Side-chain edits in a minibinder for MsrA

A cysteine set among aromatic rings marks this site on peptide methionine sulfoxide reductase MsrA, from the Terrabacteria group. Facing it is a 79-residue helical minibinder. Every structure here, and every rise or fall in binding, is a computed prediction that no experiment has checked.

The target sequence: MKEIYLAGGCFWGVEAYYKRIDGVVDTEVGYANSRMESPSYKEVCTGRTDAAETVKIIYDEEKITLEEILKALFKVIDPTLINRQGPDIGSQYRSGIYYTDEGDRETIEKFIENVKGDYKMPIATEVMKLENFYEAEEYHQDYLDKNPDGYCHIKL

The starting binder: MKRRSVKELAERYERWLEEDDEIAEELFEEVVDKLERYRDGEVEMSEEEREEAMKMAYNLARYLAHSEGALELQKRLER

A model of the two together, with the target as the first chain:
């Protein structure tokens, strides 16, 4: 099992999307790369934490590759947008690919290089090693399973 | 319902963010009302004002709607 942390706007939709993909074993939503420890939703909304709404993905590398996971992300977000996705505006809604295994960095950078020509604007998706990740409030976890008609910026 | 400018709504939104949990529901309804009137051609808003109002509406909806606020917002705005 491997892990990757993906930001692509509101984490409700990103989590629901990845839960439907064969080879994804588990998900958790939270706040990544925060200047504040254990920020609340309201604290993240201030923009002062610089945290990104992020989904921790646990995947079976025998069933799905990191490249396939990254392709899946770029199918449902606009990676050229800065600090927004869909109707959601704020630094917490920026796109990002955050790795914990240094060996993944080259794969991610190659992926970005290979797809950048498909876009009219520069790729703004942040690529960096994960600095921290704080679990979001329980009501955020599996939100669209609990609330099937809930807000989703992604066409599922 | 008091009908405030986007600037006044943003000031109340900052108070909600900093300290005043109790205004969230009233503020959400005020912001959504403004967006609905904009959609219906009853008021004008600059692009910046519209984006600020949308930001406030969706963040408040998610805070209020441990269950239903974001869905309600989407329904009211997609007409």
């Amino acid at each position: 099992m491997k892990e990757i942390y993906l930001a692509g706007g509101c984490f409700w939709g990103v989590e629901a999307y990845y839960k439907r993909i064969d080879g994804v074993v588990d998900t958790e939503v939270g706040y990544a790369n925060s200047r504040m420890e254990s920020p609340s939703y309201k604290e993240v909304c201030t923009g002062r934490t610089d945290a990104a709404e992020t989904v921790k993905i646990i995947y079976d590398e025998e069933k799905i590759t990191l490249e396939e996971i990254l392709k899946a992300l770029f199918k449902v977000i606009d990676p050229t947008l800065i600090n927004r996705q869909g109707p959601d505006i704020g630094s917490q809604y920026r796109s990002g690919i955050y790795y914990t295994d240094e060996g993944d960095r080259e794969t991610i950078e190659k992926f970005i290089e290979n797809v950048k020509g498909d876009y009219k604007m520069p790729i703004a998706t942040e690529v960096m090693k994960l600095e921290n990740f704080y679990e979001a409030e329980e009501y955020h976890q599996d939100y669209l399973d609990k609330n099937p008609d809930g807000y989703c910026h992604i066409k599922l | 319902m008091k009908r405030r400018s986007v600037k006044e709504l943003a000031e109340r939104y900052e108070r909600w963010l900093e300290e005043d949990d109790e205004i969230a529901e009233e503020l959400f309804e005020e912001v959504v009302d403004k967006l609905e009137r904009y959609r219906d051609g009853e008021v004008e808003m600059s692009e910046e004002e519209r984006e600020e109002a949308m930001k406030m509406a969706y963040n408040l909806a998610r805070y209020l709607a441990h269950s239903e606020g974001a869905l309600e917002l989407q329904k009211r705005l997609e007409r």

In the starting model, the binder's third helix lies across the site around the target's Cys10, Trp12, Tyr41 and Asp88. The end of its first helix rests beside the target's Lys42, Cys45 and Thr46. Each mutant is made from the best design so far and compared with it.

What does Leu17Ala do, shortening a first-helix leucine that rests against the target's Cys45 and Thr46? Computed binding goes down. The mutant has no reliable modelled position on the target, but alanine is probably too short to fill the space that leucine covers.

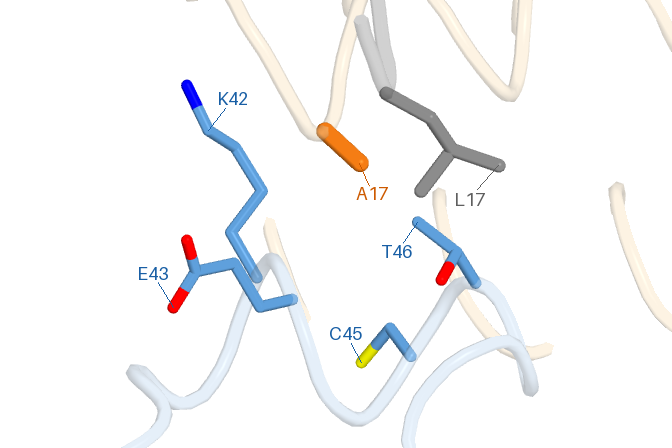
Leu17Ala, with the old side chain in gray, the new one in orange, and the target's Lys42, Glu43, Cys45 and Thr46 in blue. Each close-up shows one of several predicted models, with close polar atoms joined by dashes; the description keeps to bonds found in a majority of the models.

How do Glu51Asp and Arg62Tyr fare together in the third helix? Glu51 forms a salt bridge with the target's Arg84 and touches Ile89, while Arg62 reaches among the target's Cys10, Trp12, Tyr41 and Tyr93 and pairs with Asp88. The mutant underperforms badly in silico and cannot be placed with confidence. A shorter acid may miss Arg84, and tyrosine offers Asp88 no positive charge, so either edit could be responsible.

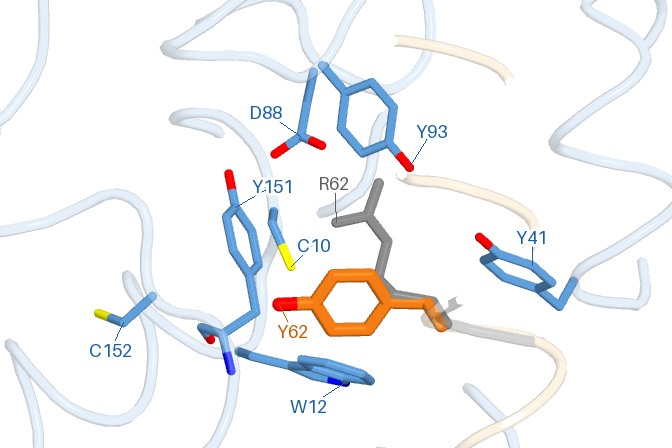
Arg62Tyr laid onto the earlier design's pose, among target residues including Cys10, Trp12, Tyr41 and Asp88.

What about Arg62Lys, replacing the same arginine, which also hydrogen bonds to the target's Tyr93? Computed binding goes up sharply, and the edit is carried forward. Lysine keeps the Asp88 salt bridge and the Tyr93 hydrogen bond, and still lies against Cys10, Trp12 and Tyr41. It also touches the target's Tyr151 and gains a backbone hydrogen bond with the target's Tyr139. Its compact charged tip may fit this aromatic pocket more easily than arginine's broad, flat one.

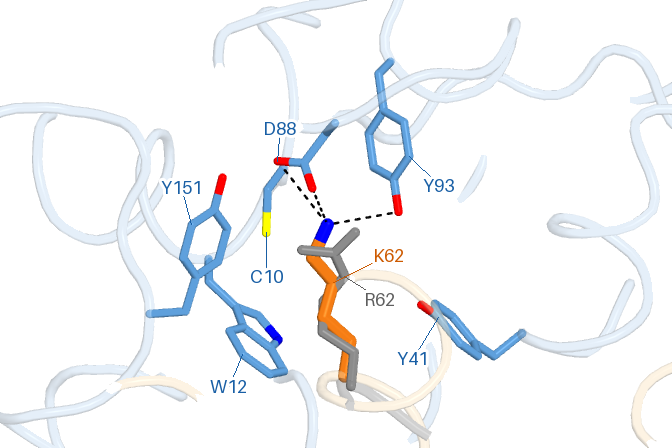
Arg62Lys with the target's Cys10, Trp12, Tyr41, Asp88, Tyr93 and Tyr151.

Next door, the binder's Tyr63 leans on the target's Tyr41 and Lys42, so what follows from Tyr63Arg? The edit is predicted to be very harmful. No dependable bound structure emerges, but a likely explanation is that it removes a packing ring and puts a positive charge beside Lys42.

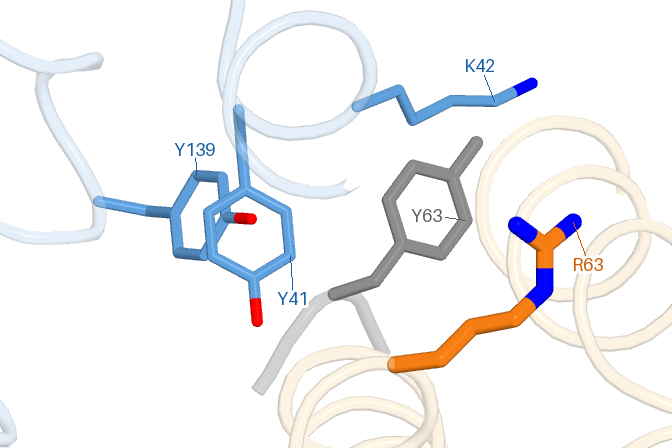
Tyr63Arg laid onto the earlier design's pose, beside the target's Tyr41, Lys42 and Tyr139.

What if Leu17Met and Tyr63Ala come together, changing the leucine on the target's Cys45 and Thr46 and the ring on its Tyr41 and Lys42? Computed binding goes down steeply, and the binder's placement becomes uncertain. Both edits alter packing against the same target helix, and this mutant cannot separate their effects.

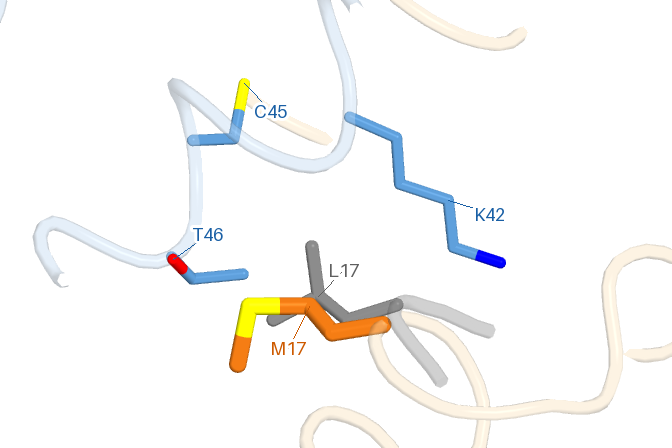
Leu17Met near the target's Lys42, Cys45 and Thr46.

How does the pair Asn59Leu and Tyr63Gln do? Asn59, a helical turn before the Tyr63 ring, touches the target's Cys45, hydrogen bonds to Tyr93 and has a backbone hydrogen bond with Tyr41. In silico, the mutant underperforms by a wide margin, leaving no trustworthy contacts to inspect. Leucine's side chain cannot hydrogen bond and glutamine lacks an aromatic face, and either loss might matter.

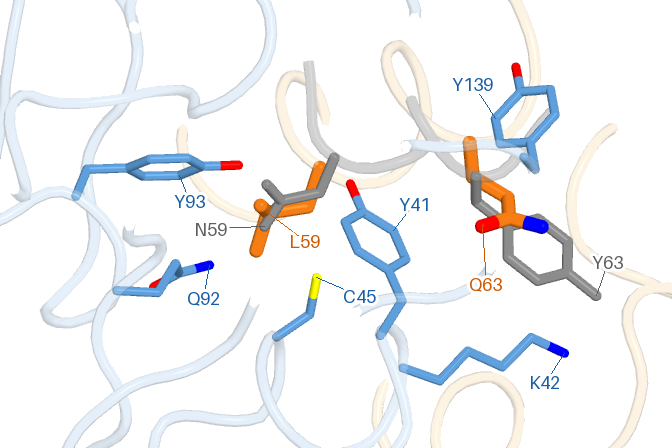
Asn59Leu and Tyr63Gln with target residues including Tyr41, Lys42, Cys45 and Tyr93.

What happens with Lys62Phe, which puts a ring where lysine sits among the target's aromatics and pairs with Asp88? It is predicted to be strongly harmful, and the model finds no convincing way to seat the binder. Despite its aromatic lining, the pocket seems to prefer a slim, flexible chain that brings a positive charge to Asp88.

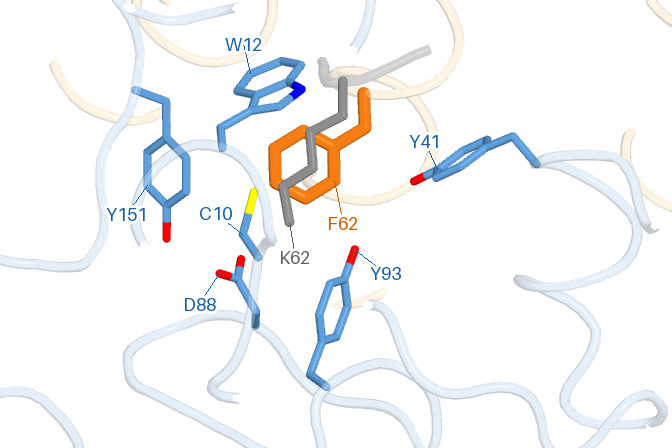
Lys62Phe among the target's Cys10, Trp12, Tyr41, Asp88, Tyr93 and Tyr151.

What comes of Glu19Gly, in the loop after the first helix, where the glutamate only grazes the target's Lys42? This mutant far outperforms the best design so far in silico and takes its place. Glycine makes the same glancing contact, so the contacts do not explain the gain. It may let the loop turn more comfortably, or ease repulsion in a very acidic stretch of the binder.

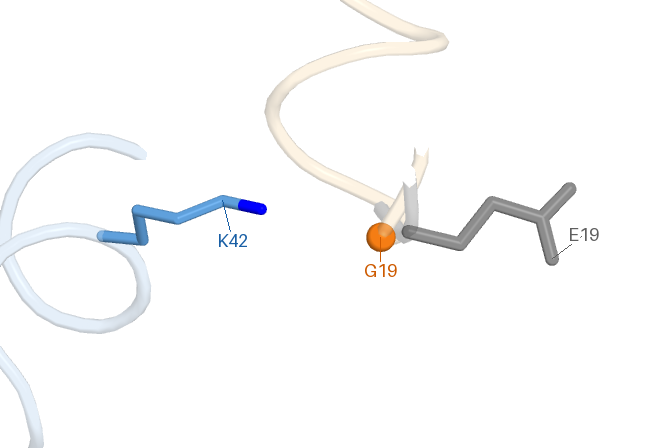
Glu19Gly beside the target's Lys42.

With Gly19 and Lys62 in place, how does Tyr63Ile compare with the ring lying on the target's Tyr41 and Lys42? Computed binding goes down a long way. Isoleucine still meets Tyr41 but misses Lys42. The binder's Leu17 and Ala70 pick up contacts, while its Met54, Lys62 and Ala65 lose their packing with the target's Pro87, Tyr41 and Trp12, respectively. Hydrophobicity alone appears insufficient here, and the ring's breadth may help seat the whole helix.

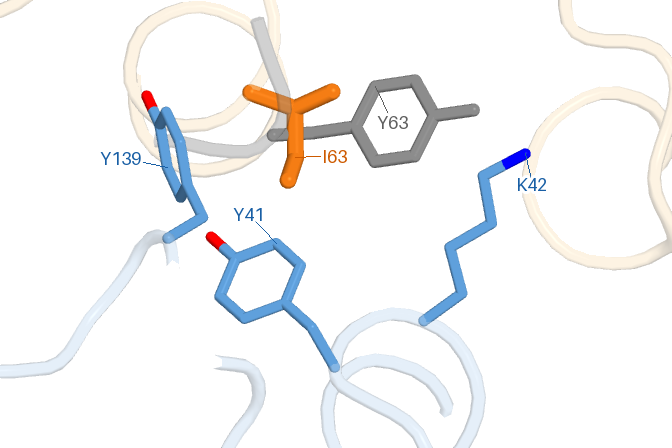
Tyr63Ile with the target's Tyr41, Lys42 and Tyr139.

What does His66Leu do in the loop after the third helix, where histidine just brushes the target's Tyr139? The mutant underperforms in silico. Leucine finds no lasting contact, and the binder's Lys62 loses its backbone hydrogen bond with Tyr139. Histidine may help position this end of the helix despite touching so little.

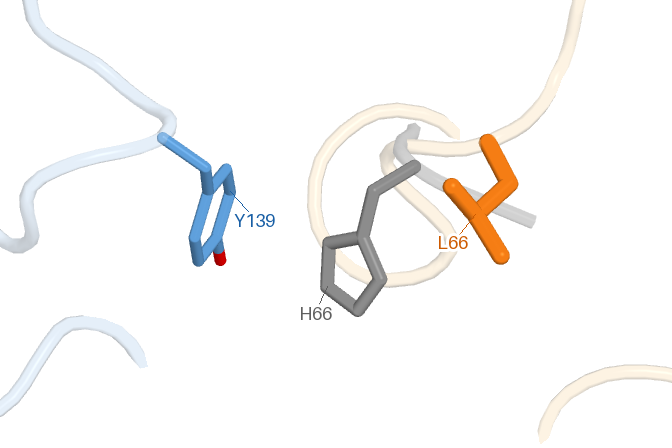
His66Leu next to the target's Tyr139.

How does Leu17Met fare alone, replacing the leucine that covers the target's Cys45 and Thr46? It is predicted to be very harmful. Methionine holds on to Thr46 only. The binder's Glu14 gains a salt bridge to the target's Arg48, but its Asn59 loses a backbone hydrogen bond with the target's Tyr41, and its Lys62 no longer packs against that ring. Taken with the alanine result, this suggests that leucine's size and branched shape both count.

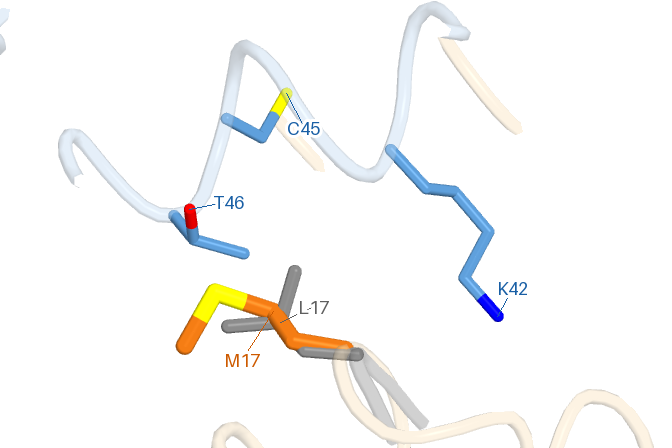
Leu17Met with the target's Lys42, Cys45 and Thr46.

What about Glu51Phe with Tyr58Asn? Glu51 meets the target's Arg84 and Ile89, and Tyr58, further along the third helix, lies against the target's Pro87 and Tyr151. Computed binding goes down sharply. Phe51 keeps Ile89 but gives up the salt bridge. Asn58 stays on Pro87 and hydrogen bonds to its backbone, yet loses Tyr151. The new bond apparently cannot make up for what is lost, though neither edit can be blamed alone.

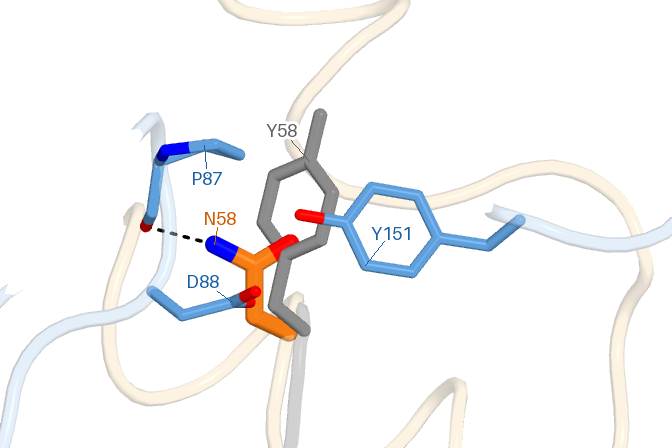
Tyr58Asn with the target's Pro87, Asp88 and Tyr151.

What results from Lys62Trp and His66Thr, replacing the lysine paired with the target's Asp88 and the histidine near its Tyr139? The pair is predicted to be severely harmful, and no clear bound arrangement emerges. A bulky, uncharged tryptophan would plausibly suit the pocket as poorly as phenylalanine does, although the threonine may contribute too.

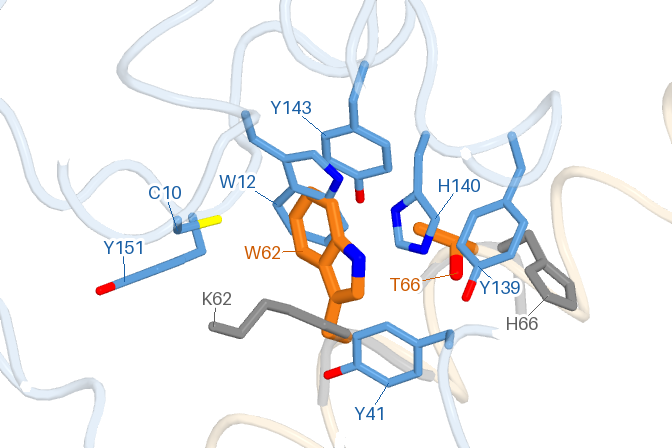
Lys62Trp and His66Thr laid onto the earlier design's pose, with target residues including Cys10, Trp12, Tyr41 and Tyr139.

What is the effect of Leu71Arg, at a fourth-helix position that makes no persistent target contact in the best design so far? It is predicted to be harmless, with computed binding about level, and this mutant is not carried forward. Arginine does not engage the target either, which is probably why so little changes.

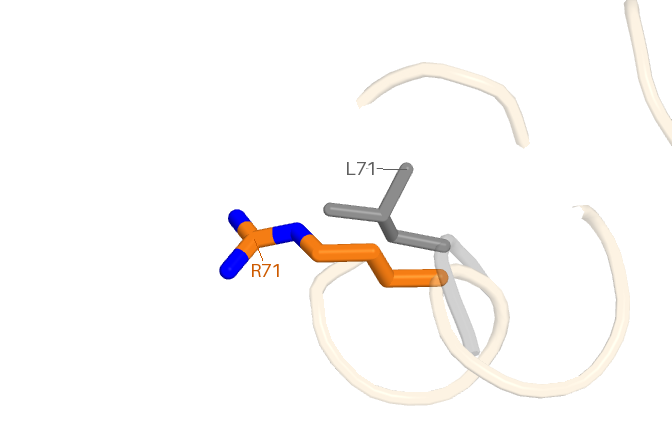
Leu71Arg, with no target residue close enough to be drawn.

How does His66Phe do, putting a larger ring where histidine skims the target's Tyr139? Computed binding goes down. Phenylalanine does settle against Tyr139, but the binder's Met54, Lys62 and Ala65 lose their respective packing with the target's Pro87, Tyr41 and Trp12. The local gain seems to come at the cost of the fit elsewhere.

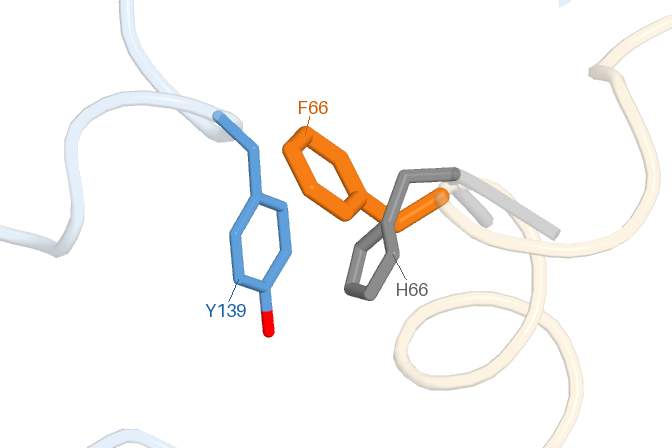
His66Phe beside the target's Tyr139.

In the same loop, what does Ala65Trp do to a small residue tucked against the target's Trp12 and Tyr143? The mutant underperforms heavily in silico. Tryptophan makes no stable target contact. The binder's Ser67 picks up Tyr143, but its Lys62 loses packing with the target's Tyr41 and the backbone hydrogen bond with Tyr139. There is probably room here for a methyl group but not for a fused ring.

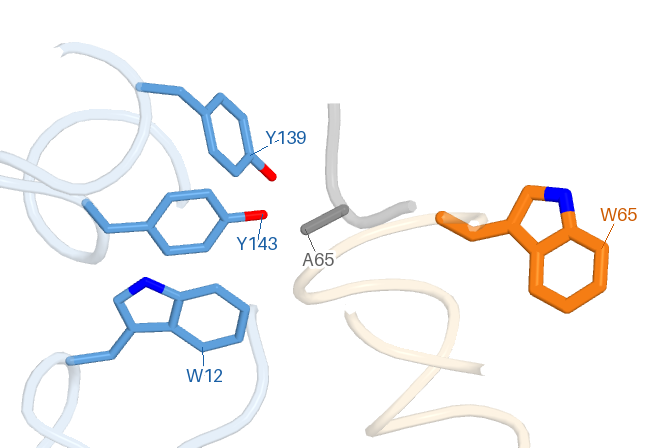
Ala65Trp with the target's Trp12, Tyr139 and Tyr143.

What happens when Ala61Leu in the third helix joins Leu71Arg in the fourth, where neither old residue is in regular contact with the target? Computed binding goes up, and both edits are kept. Leu61 reaches the target's Tyr151, while the binder's Gln74 now hydrogen bonds to the backbone of the target's Asp149 and touches Gly150. Arg71 still has no steady partner and makes little difference alone, so the gain most likely comes from leucine covering the Tyr151 ring.

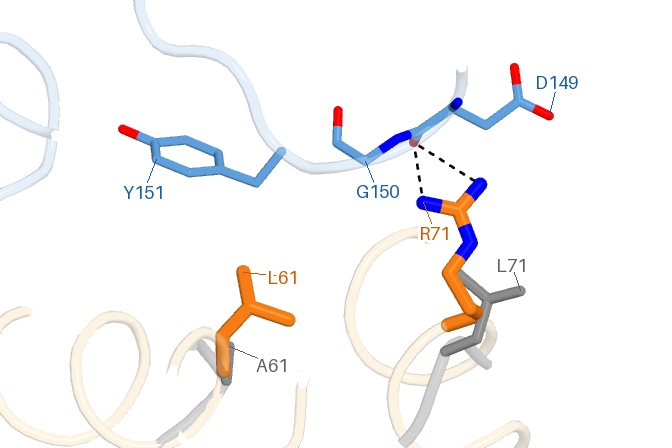
Ala61Leu and Leu71Arg with the target's Asp149, Gly150 and Tyr151.

The best design overall carries Glu19Gly, Ala61Leu, Arg62Lys and Leu71Arg. It far outperforms the start in silico, and its interface is predicted with confidence.

Its sequence: MKRRSVKELAERYERWLEGDDEIAEELFEEVVDKLERYRDGEVEMSEEEREEAMKMAYNLLKYLAHSEGARELQKRLER

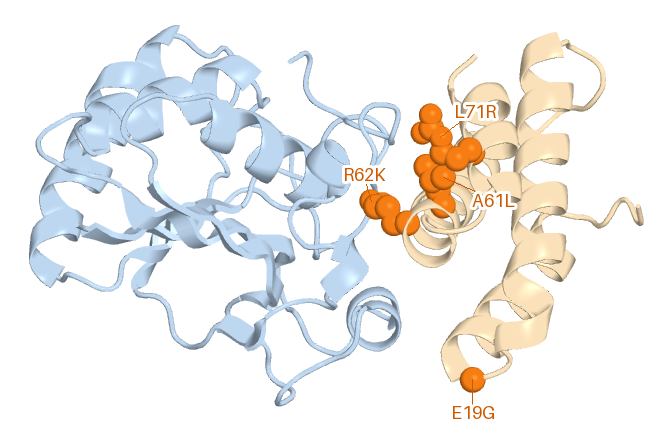
The whole final complex, with the target in pale blue, the binder in pale orange and the side chains that differ from the start as orange spheres.

The predictions favor a binder that sends a slender positive side chain into the target's Cys10 pocket to meet Asp88. Lysine at binder position 62 does this better than arginine, and every mutant with an aromatic ring there fares far worse. Around the pocket, they favor Tyr63 against the target's Tyr41 and Lys42, Leu17 against its Cys45 and Thr46, a small Ala65 against its Trp12 and Tyr143, and probably Leu61 against its Tyr151. The binder's Glu51, Tyr58 and Asn59 supply a salt bridge, ring packing and hydrogen bonding that look worth keeping, though each is changed only alongside another edit.

At the edges, the predictions prefer glycine to glutamate at binder position 19 and histidine to leucine or phenylalanine at 66, while 71 accepts leucine or arginine. They argue against removing the charge at 62, giving up the ring at 63, shortening or unbranching the leucine at 17, and crowding position 65. Added bulk looks most promising where it reaches free target surface without disturbing the contacts already made.